The binder covers a patch of strands and loops on a peptidase inhibitor family I36 protein from Streptomyces zaomyceticus. The strands present aromatic and aliphatic side chains, while the loops mix phenylalanines with many acidic residues.

Target sequence: MPWPPLAALAALTAAGLGLSTFLNGPDEPPASTAAGYERCAPRFVCFFSGSGGRGEMCAWEHDDAVWSEGDRACDWARKAAPRSVFDNGGADPKGFVHVAHFAANDFEDALGCVPRGARRDLALARPITSHIWATDC

The starting minibinder has 68 residues and meets this surface with two helices and the loop between them.

Starting sequence: VARRRRRRFTFGGNINPGENSPEYKRERRILSKMPPGDYESKTPEEKAIYDRFQDRAYESLERALAAA

A model of the two together, with the target as the first chain:
């Protein structure tokens, strides 16, 4: 079940990448320790209500076909579009390490795909209601 | 191999499963409890369910690309 190489969808998340990561290289510490991407634990994908890993966070280790339901419902996302994402996914022998996300339940209406390790602002502030771990972006 | 990536065959007839279909709801619940990437430990039923939802997501991405 290989995913197509969808460079066009991945390109939609290119703006503002890696802001917090680049601050560590020179001599500037990260500005926000409590509100940044570092809240996203290993093996999780995390979506944030603010840009740059700021704001409220929802985190998943699993796929989720309906964000508004279940034990790990993402309540704030019912009314606000996520503004940033961090794919902190771990290694996987089958390559399910990227995250596709969708505007409709059940993986309908694809919005974008986040490569493993990527931290991205989501310039198109569209509501997200499902995501799935994928082998390709 | 391009033929192995034809989602139309795996998708079968594009019958929209009703949101209230008991079988669809059962499969969605099974999917939501599967850890990612642990494919080898899945039962044959779990593998089949996982593969179908992966194909659905892939076809959605193809539709979004074609619409762009």
């Amino acid at each position: 079940m290989p995913w197509p190489p969808l460079a066009a969808l991945a390109a939609l998340t290119a703006a503002g990448l890696g802001l917090s990561t680049f601050l560590n290289g020179p001599d500037e510490p990260p500005a926000s320790t409590a509100a940044g991407y570092e809240r996203c634990a290993p093996r999780f994908v995390c979506f944030f209500s603010g840009s740059g890993g700021r704001g409220e966070m929802c985190a998943w280790e699993h796929d989720d076909a309906v964000w508004s339901e279940g034990d790990r419902a993402c309540d704030w996302a019912r009314k606000a579009a996520p503004r940033s994402v961090f794919d902190n996914g771990g290694a996987d022998p089958k390559g399910f390490v990227h995250v596709a996300h969708f505007a409709a339940n059940d993986f309908e209406d694809a919005l974008g795909c986040v490569p493993r390790g990527a931290r991205r602002d989501l310039a198109l502030a569209r509501p997200i209601t499902s995501h799935i771990w994928a082998t390709d972006c | 191999v391009a033929r192995r990536r034809r989602r139309r065959f795996t998708f079968g007839g594009n019958i929209n499963p009703g949101e209230n279909s008991p079988e669809y709801k059962r499969e969605r619940r099974i999917l939501s409890k599967m850890p990612p990437g642990d494919y080898e430990s899945k039962t044959p039923e779990e593998k089949a369910i996982y593969d179908r939802f992966q194909d659905r997501a892939y076809e959605s991405l193809e539709r979004a690309l074609a619409a762009a």

All structures and binding effects described here come from computation, not measurement. Each candidate carries one or two swaps in the binder and is compared with the parent, the best design so far.

## Candidate 1: F53→W + A57→M

In the binder's second helix, F53 rests on target F107, and A57 on target F102, F107 and I132. Carrying both swaps, the binder is predicted to be impaired relative to the parent. No reliable pose emerges. The larger side chains may crowd this hydrophobic patch, though neither can be blamed alone.

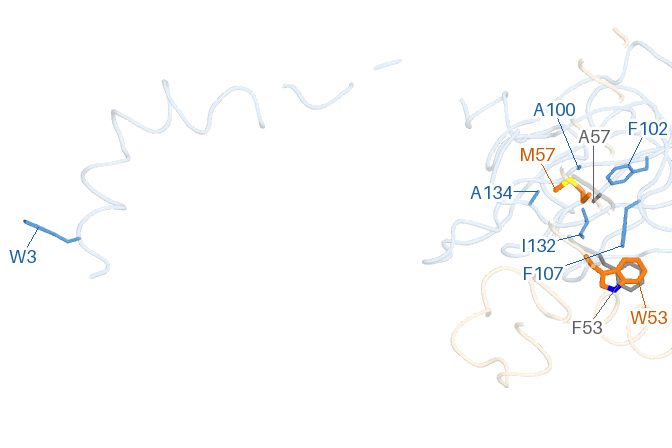
F53→W + A57→M near target F102, F107 and I132, with old side chains gray, new ones orange and target residues blue. Here and below, any dashes link polar atoms that lie close in one sampled model; a bond that most other predictions lack is treated as absent in the text.

## Candidate 2: L31→T + L61→E

L31, in the first helix, touches target F107, and L61, in the second, touches target A110. Versus the parent, this variant is predicted to be much the weaker binder. Its placement is uncertain, but making both leucines polar plausibly costs hydrophobic contact.

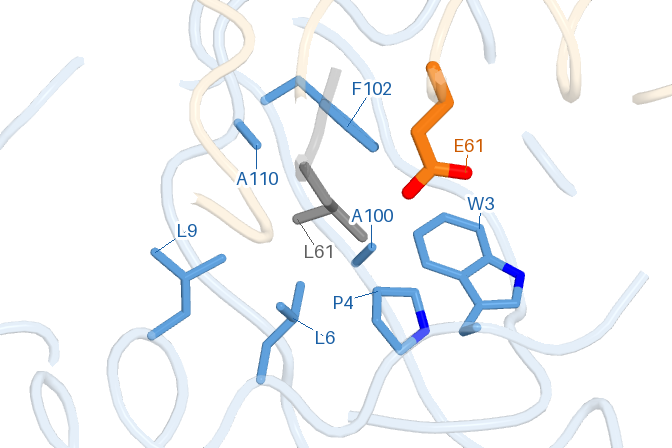
L61→E, overlaid on the parent's pose, near target F102 and A110.

## Candidate 3: A57→V + L61→D

Here the swaps replace A57, which sits against target F102, F107 and I132, and L61, beside target A110. Predicted binding is diminished, and no dependable pose results. Branched valine may fit poorly, or aspartate may be unwelcome on an acidic surface.

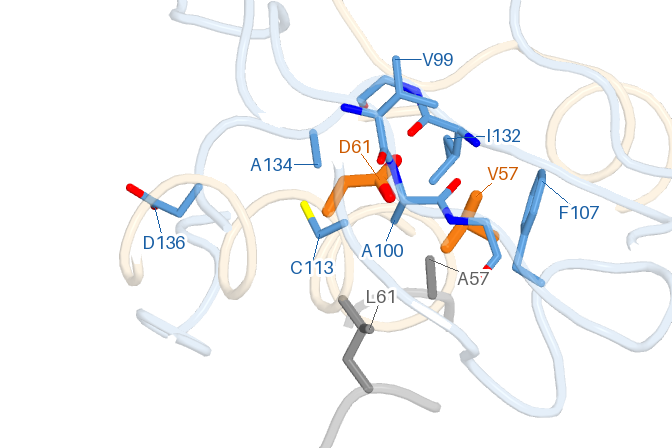
A57→V + L61→D, overlaid on the parent's pose, near target F107, I132 and D136.

## Candidate 4: P36→V

P36, in the connecting loop, lies against target E61 and W133. With valine there, computed binding is essentially unchanged, and the parent stays. V36 touches target F96 and W133, apparently trading one contact for another of similar worth.

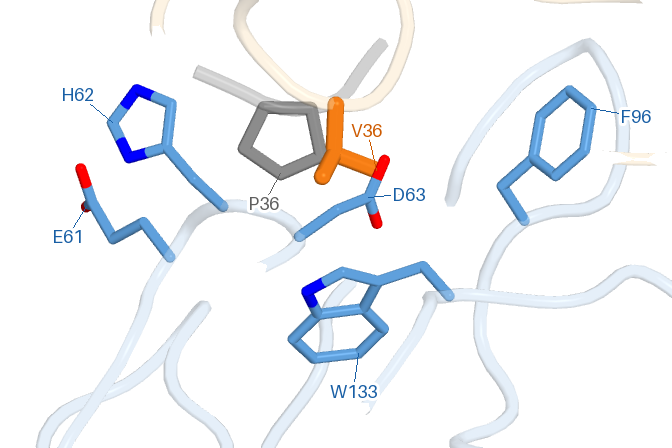
P36→V near target E61, F96 and W133.

## Candidate 5: R5→I + L31→R

Loop residue R5 has no lasting target contact, while L31 leans on target F107. The variant is expected to bind more weakly than the parent. It cannot be placed reliably. A charge against the phenyl ring is a plausible cause, though its effect is not isolated.

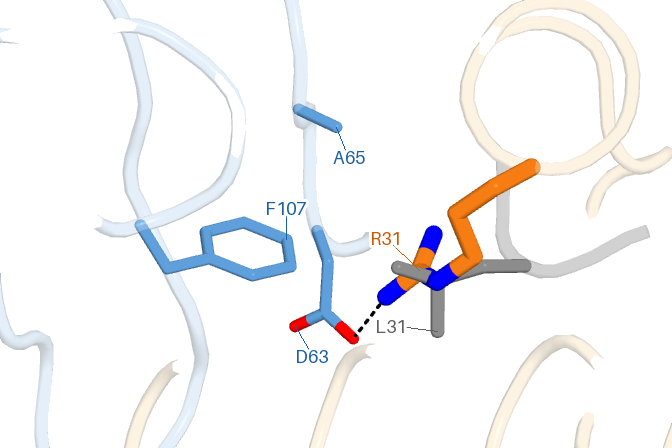
L31→R near target D63, A65 and F107.

## Candidate 6: R7→S + L61→K

Here the swaps fall on R7, a loop residue without a steady partner, and L61, which touches target A110. Predicted binding is enhanced, and both swaps pass into the new parent. The pose shifts, and K61 hydrogen-bonds to the backbone of target D136, while S7 remains unengaged. Lysine's reach and charge probably suit this acidic region, although S7 may also contribute.

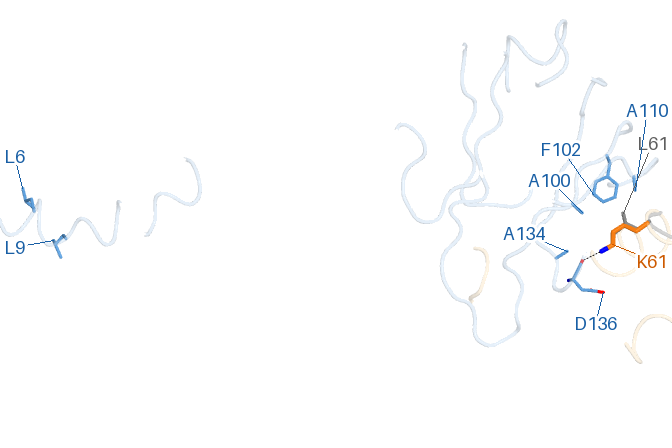
L61→K near target A110 and D136.

## Candidate 7: E19→R + K33→S

Loop residue E19 holds its negative charge near target D106, and K33, in the first helix, grazes target H62 and D71. Carrying both swaps, the binder improves in modelled binding and becomes the parent.

R19 lies against target D106 and forms salt bridges with D106 and E108, while S33 only brushes H62. Elsewhere, binder P35 gains contact with target H62 and binder Y50 with target D63, but binder R56 loses its bridge to E108. Turning repulsion into attraction is the likeliest benefit, though the swaps are not tested separately.

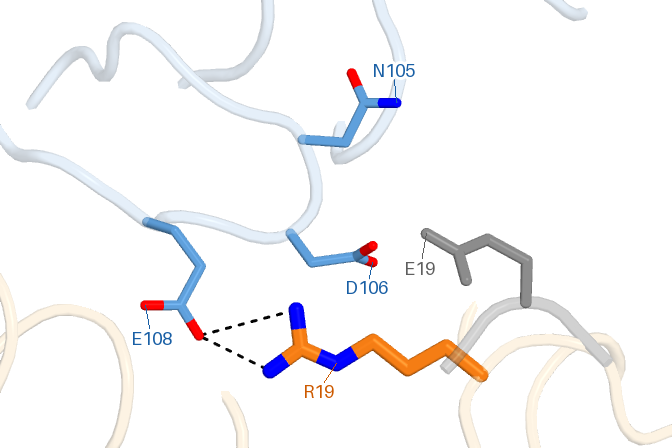
E19→R near target D106 and E108, with the old binder overlaid on the new pose.

## Candidate 8: R19→P + L31→M

R19 pairs with target D106 and E108, and L31 now touches target D63 as well as F107. Versus the parent, the variant is predicted to be the weaker binder. M31 keeps both neighbours, whereas P19 hardly reaches D106, which points to the lost salt bridges as the probable cost.

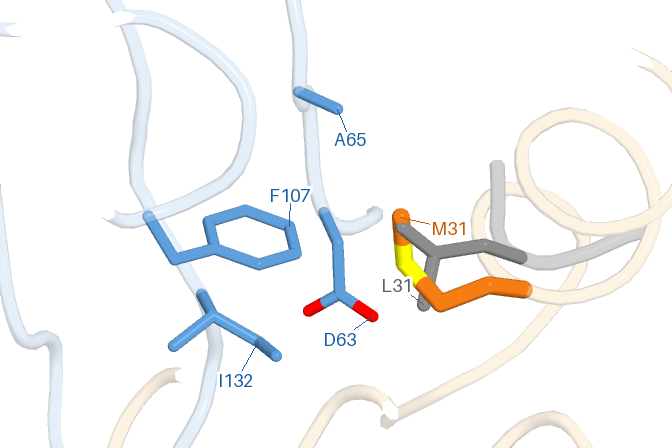
L31→M near target D63 and F107.

## Candidate 9: R19→Q + Q54→D

Here the salt-bridging R19 changes along with Q54, a second-helix residue that lies on target F96 and I132 and hydrogen-bonds to the backbone of target W133. Computed binding is greatly diminished, with no trustworthy pose. The pair probably removes a favorable charge while putting a carboxylate among hydrophobic groups.

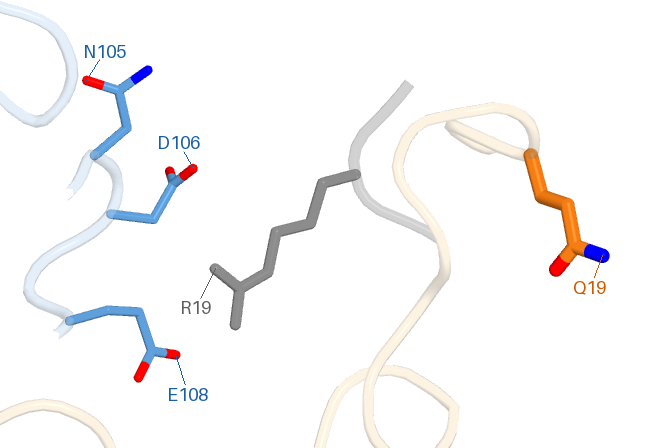
R19→Q, overlaid on the parent's pose, near target D106 and E108.

## Candidate 10: Q54→L

Q54, with its contacts to target F96, I132 and W133, now changes alone. Carrying leucine, the binder is predicted to be severely impaired. L54 touches target F96 and A134 but cannot hydrogen-bond to W133, and binder A57 leaves target I132. Binder Y50 picks up a bond to the W133 backbone, apparently a poor substitute for glutamine's.

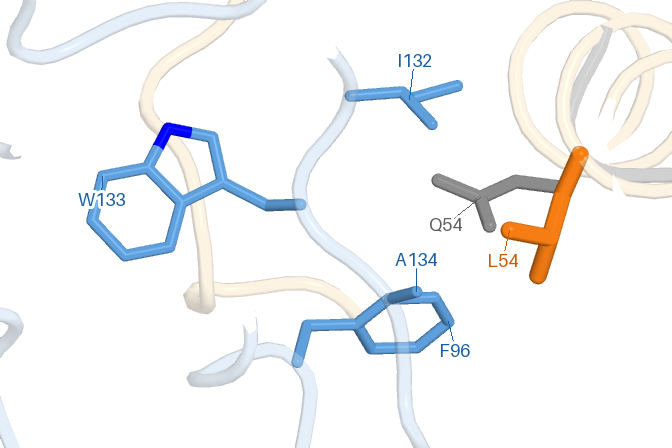
Q54→L near target F96, I132, W133 and A134.

## Candidate 11: F53→S

F53 sets its ring against target F107. Versus the parent, the serine variant is expected to be the weaker binder. S53 still reaches F107, but binder R19 loses its bridge to target E108, and binder R28 its bridge to target D106. The large ring may help seat this target loop against the arginines.

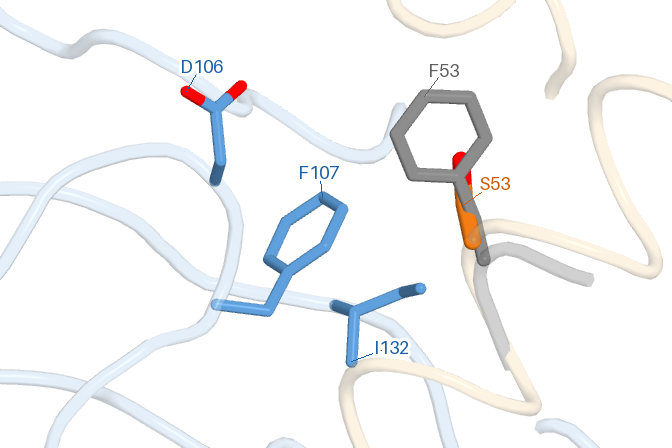
F53→S near target D106 and F107.

## Candidate 12: Y39→Q + F53→H

Here two aromatics are examined: loop residue Y39, on target K94 and F96, and F53, on target F107. Modelled binding is diminished by the swaps. Q39 finds no steady partner, and although H53 stays on F107, binder R19 loses both salt bridges. Either swap could be responsible.

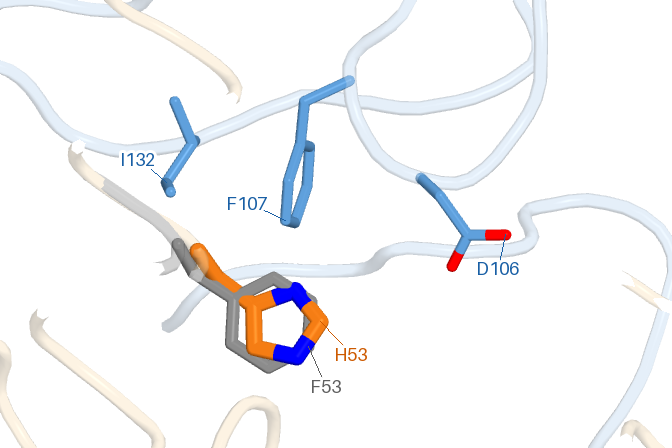
F53→H near target D106 and F107.

## Candidate 13: L31→I + Y39→L

L31 touches target D63 and F107, and Y39 touches target K94 and F96. Carrying these swaps, the binder falls behind the parent in predicted binding. I31 retains only F107, L39 disengages, and binder Y50 loses its hydrogen bond to target D63. Shape and reach seem to matter beyond hydrophobicity.

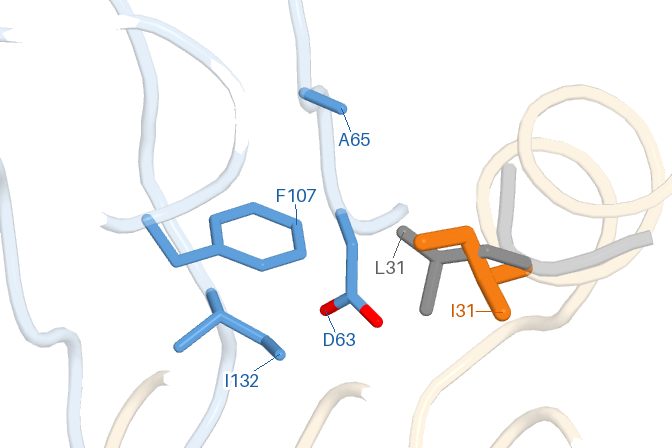
L31→I near target D63 and F107.

## Candidate 14: Y24→F

Y24, in the first helix, rests on target D106 and hydrogen-bonds to it. Versus the parent, the variant is predicted to be the stronger binder, and it is carried forward.

F24 stays on D106 without the hydrogen bond. Binder S32 and M34 gain backbone hydrogen bonds to target R72 and H62, respectively, while the connecting loop gives up contacts with target W133 and D92. The hydroxyl appears dispensable, but the local contacts do not explain why removing it helps.

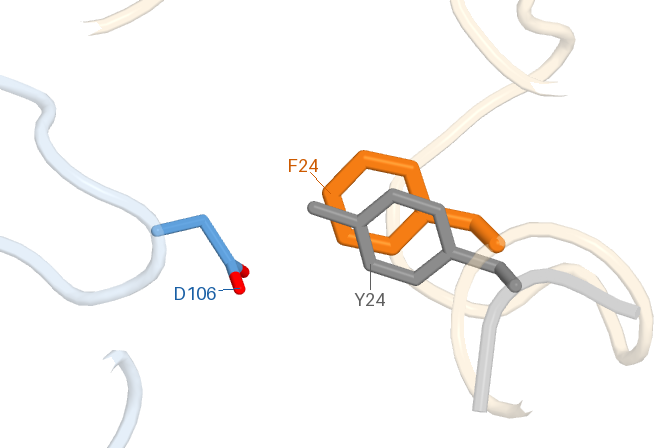
Y24→F beside target D106.

## Candidate 15: M34→I + Q54→L

Here loop residue M34, whose backbone bonds to target H62, changes together with Q54, still bonded to target W133. Predicted binding is sharply diminished. I34 merely grazes H62, and L54 touches target F96 and I132 without the bond to W133. Losing both hydrogen bonds is the likely cause.

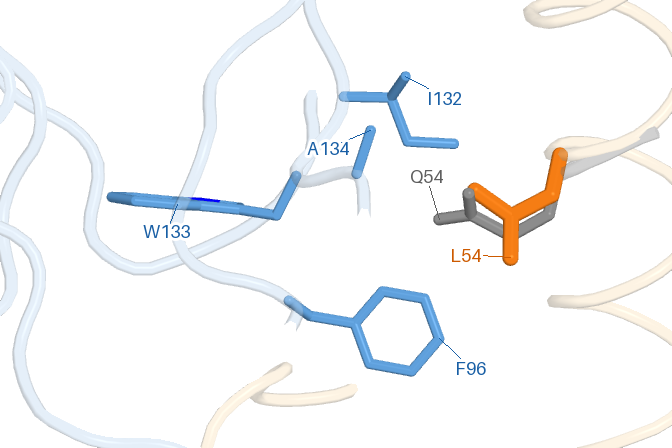
Q54→L near target F96, I132 and W133.

## Candidate 16: Q54→L

Q54, lying on target F96 and I132 and bonded to W133, is swapped with M34 left in place. Carrying leucine alone, the binder is impaired in computed binding. L54 keeps both hydrophobic neighbours, but the bond is gone and binder A57 again leaves I132, suggesting that the amide helps position the helix. The milder loss implies that M34→I adds to the penalty in the preceding candidate.

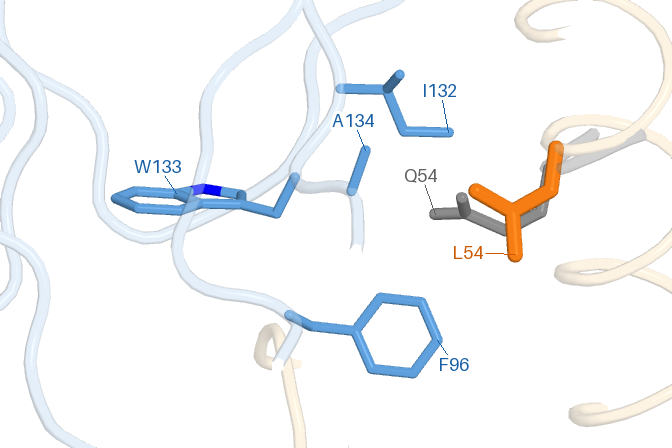
Q54→L among target F96, I132, W133 and A134.

## What the target wants

The best design is candidate 14, which carries R7→S + E19→R + Y24→F + K33→S + L61→K. It is predicted to bind far better than the starting design, and its interface is modelled with confidence.

Final sequence: VARRRRSRFTFGGNINPGRNSPEFKRERRILSSMPPGDYESKTPEEKAIYDRFQDRAYESKERALAAA

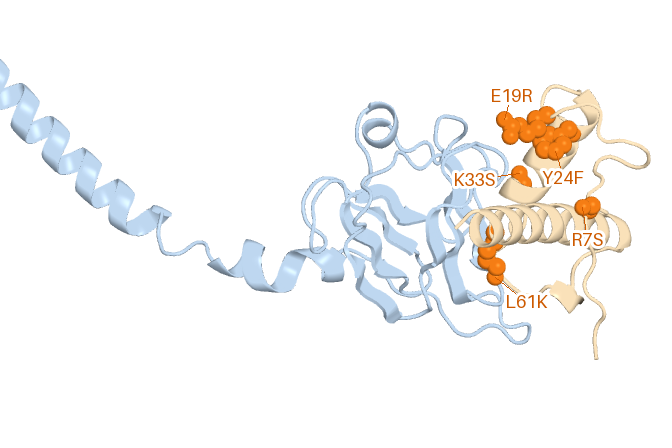
The final complex, with the target pale blue, the binder pale orange and side chains that differ from the start as orange spheres.

The predictions favor a closely fitted hydrophobic centre. Binder L31, F53 and the small A57 gather around target F107, while the aromatic Y39 and Y50 cover target K94 and F96. Among these contacts, binder position 54 is best served by glutamine, which both packs and hydrogen-bonds to the backbone of target W133.

Around this centre, the predictions favor positive charge. Binder R19 and R28 pair with target D106, binder R56 and R63 with target E108, and binder K61 with target D136. At binder position 24, phenylalanine is preferred to tyrosine.

The clearest things to avoid in the binder are leucine at 54 and serine at 53. Paired swaps also argue, less directly, against acids at 19, 54 or 61, polar residues at 31, extra bulk at 57, isoleucine at 34 and loss of the ring at 39.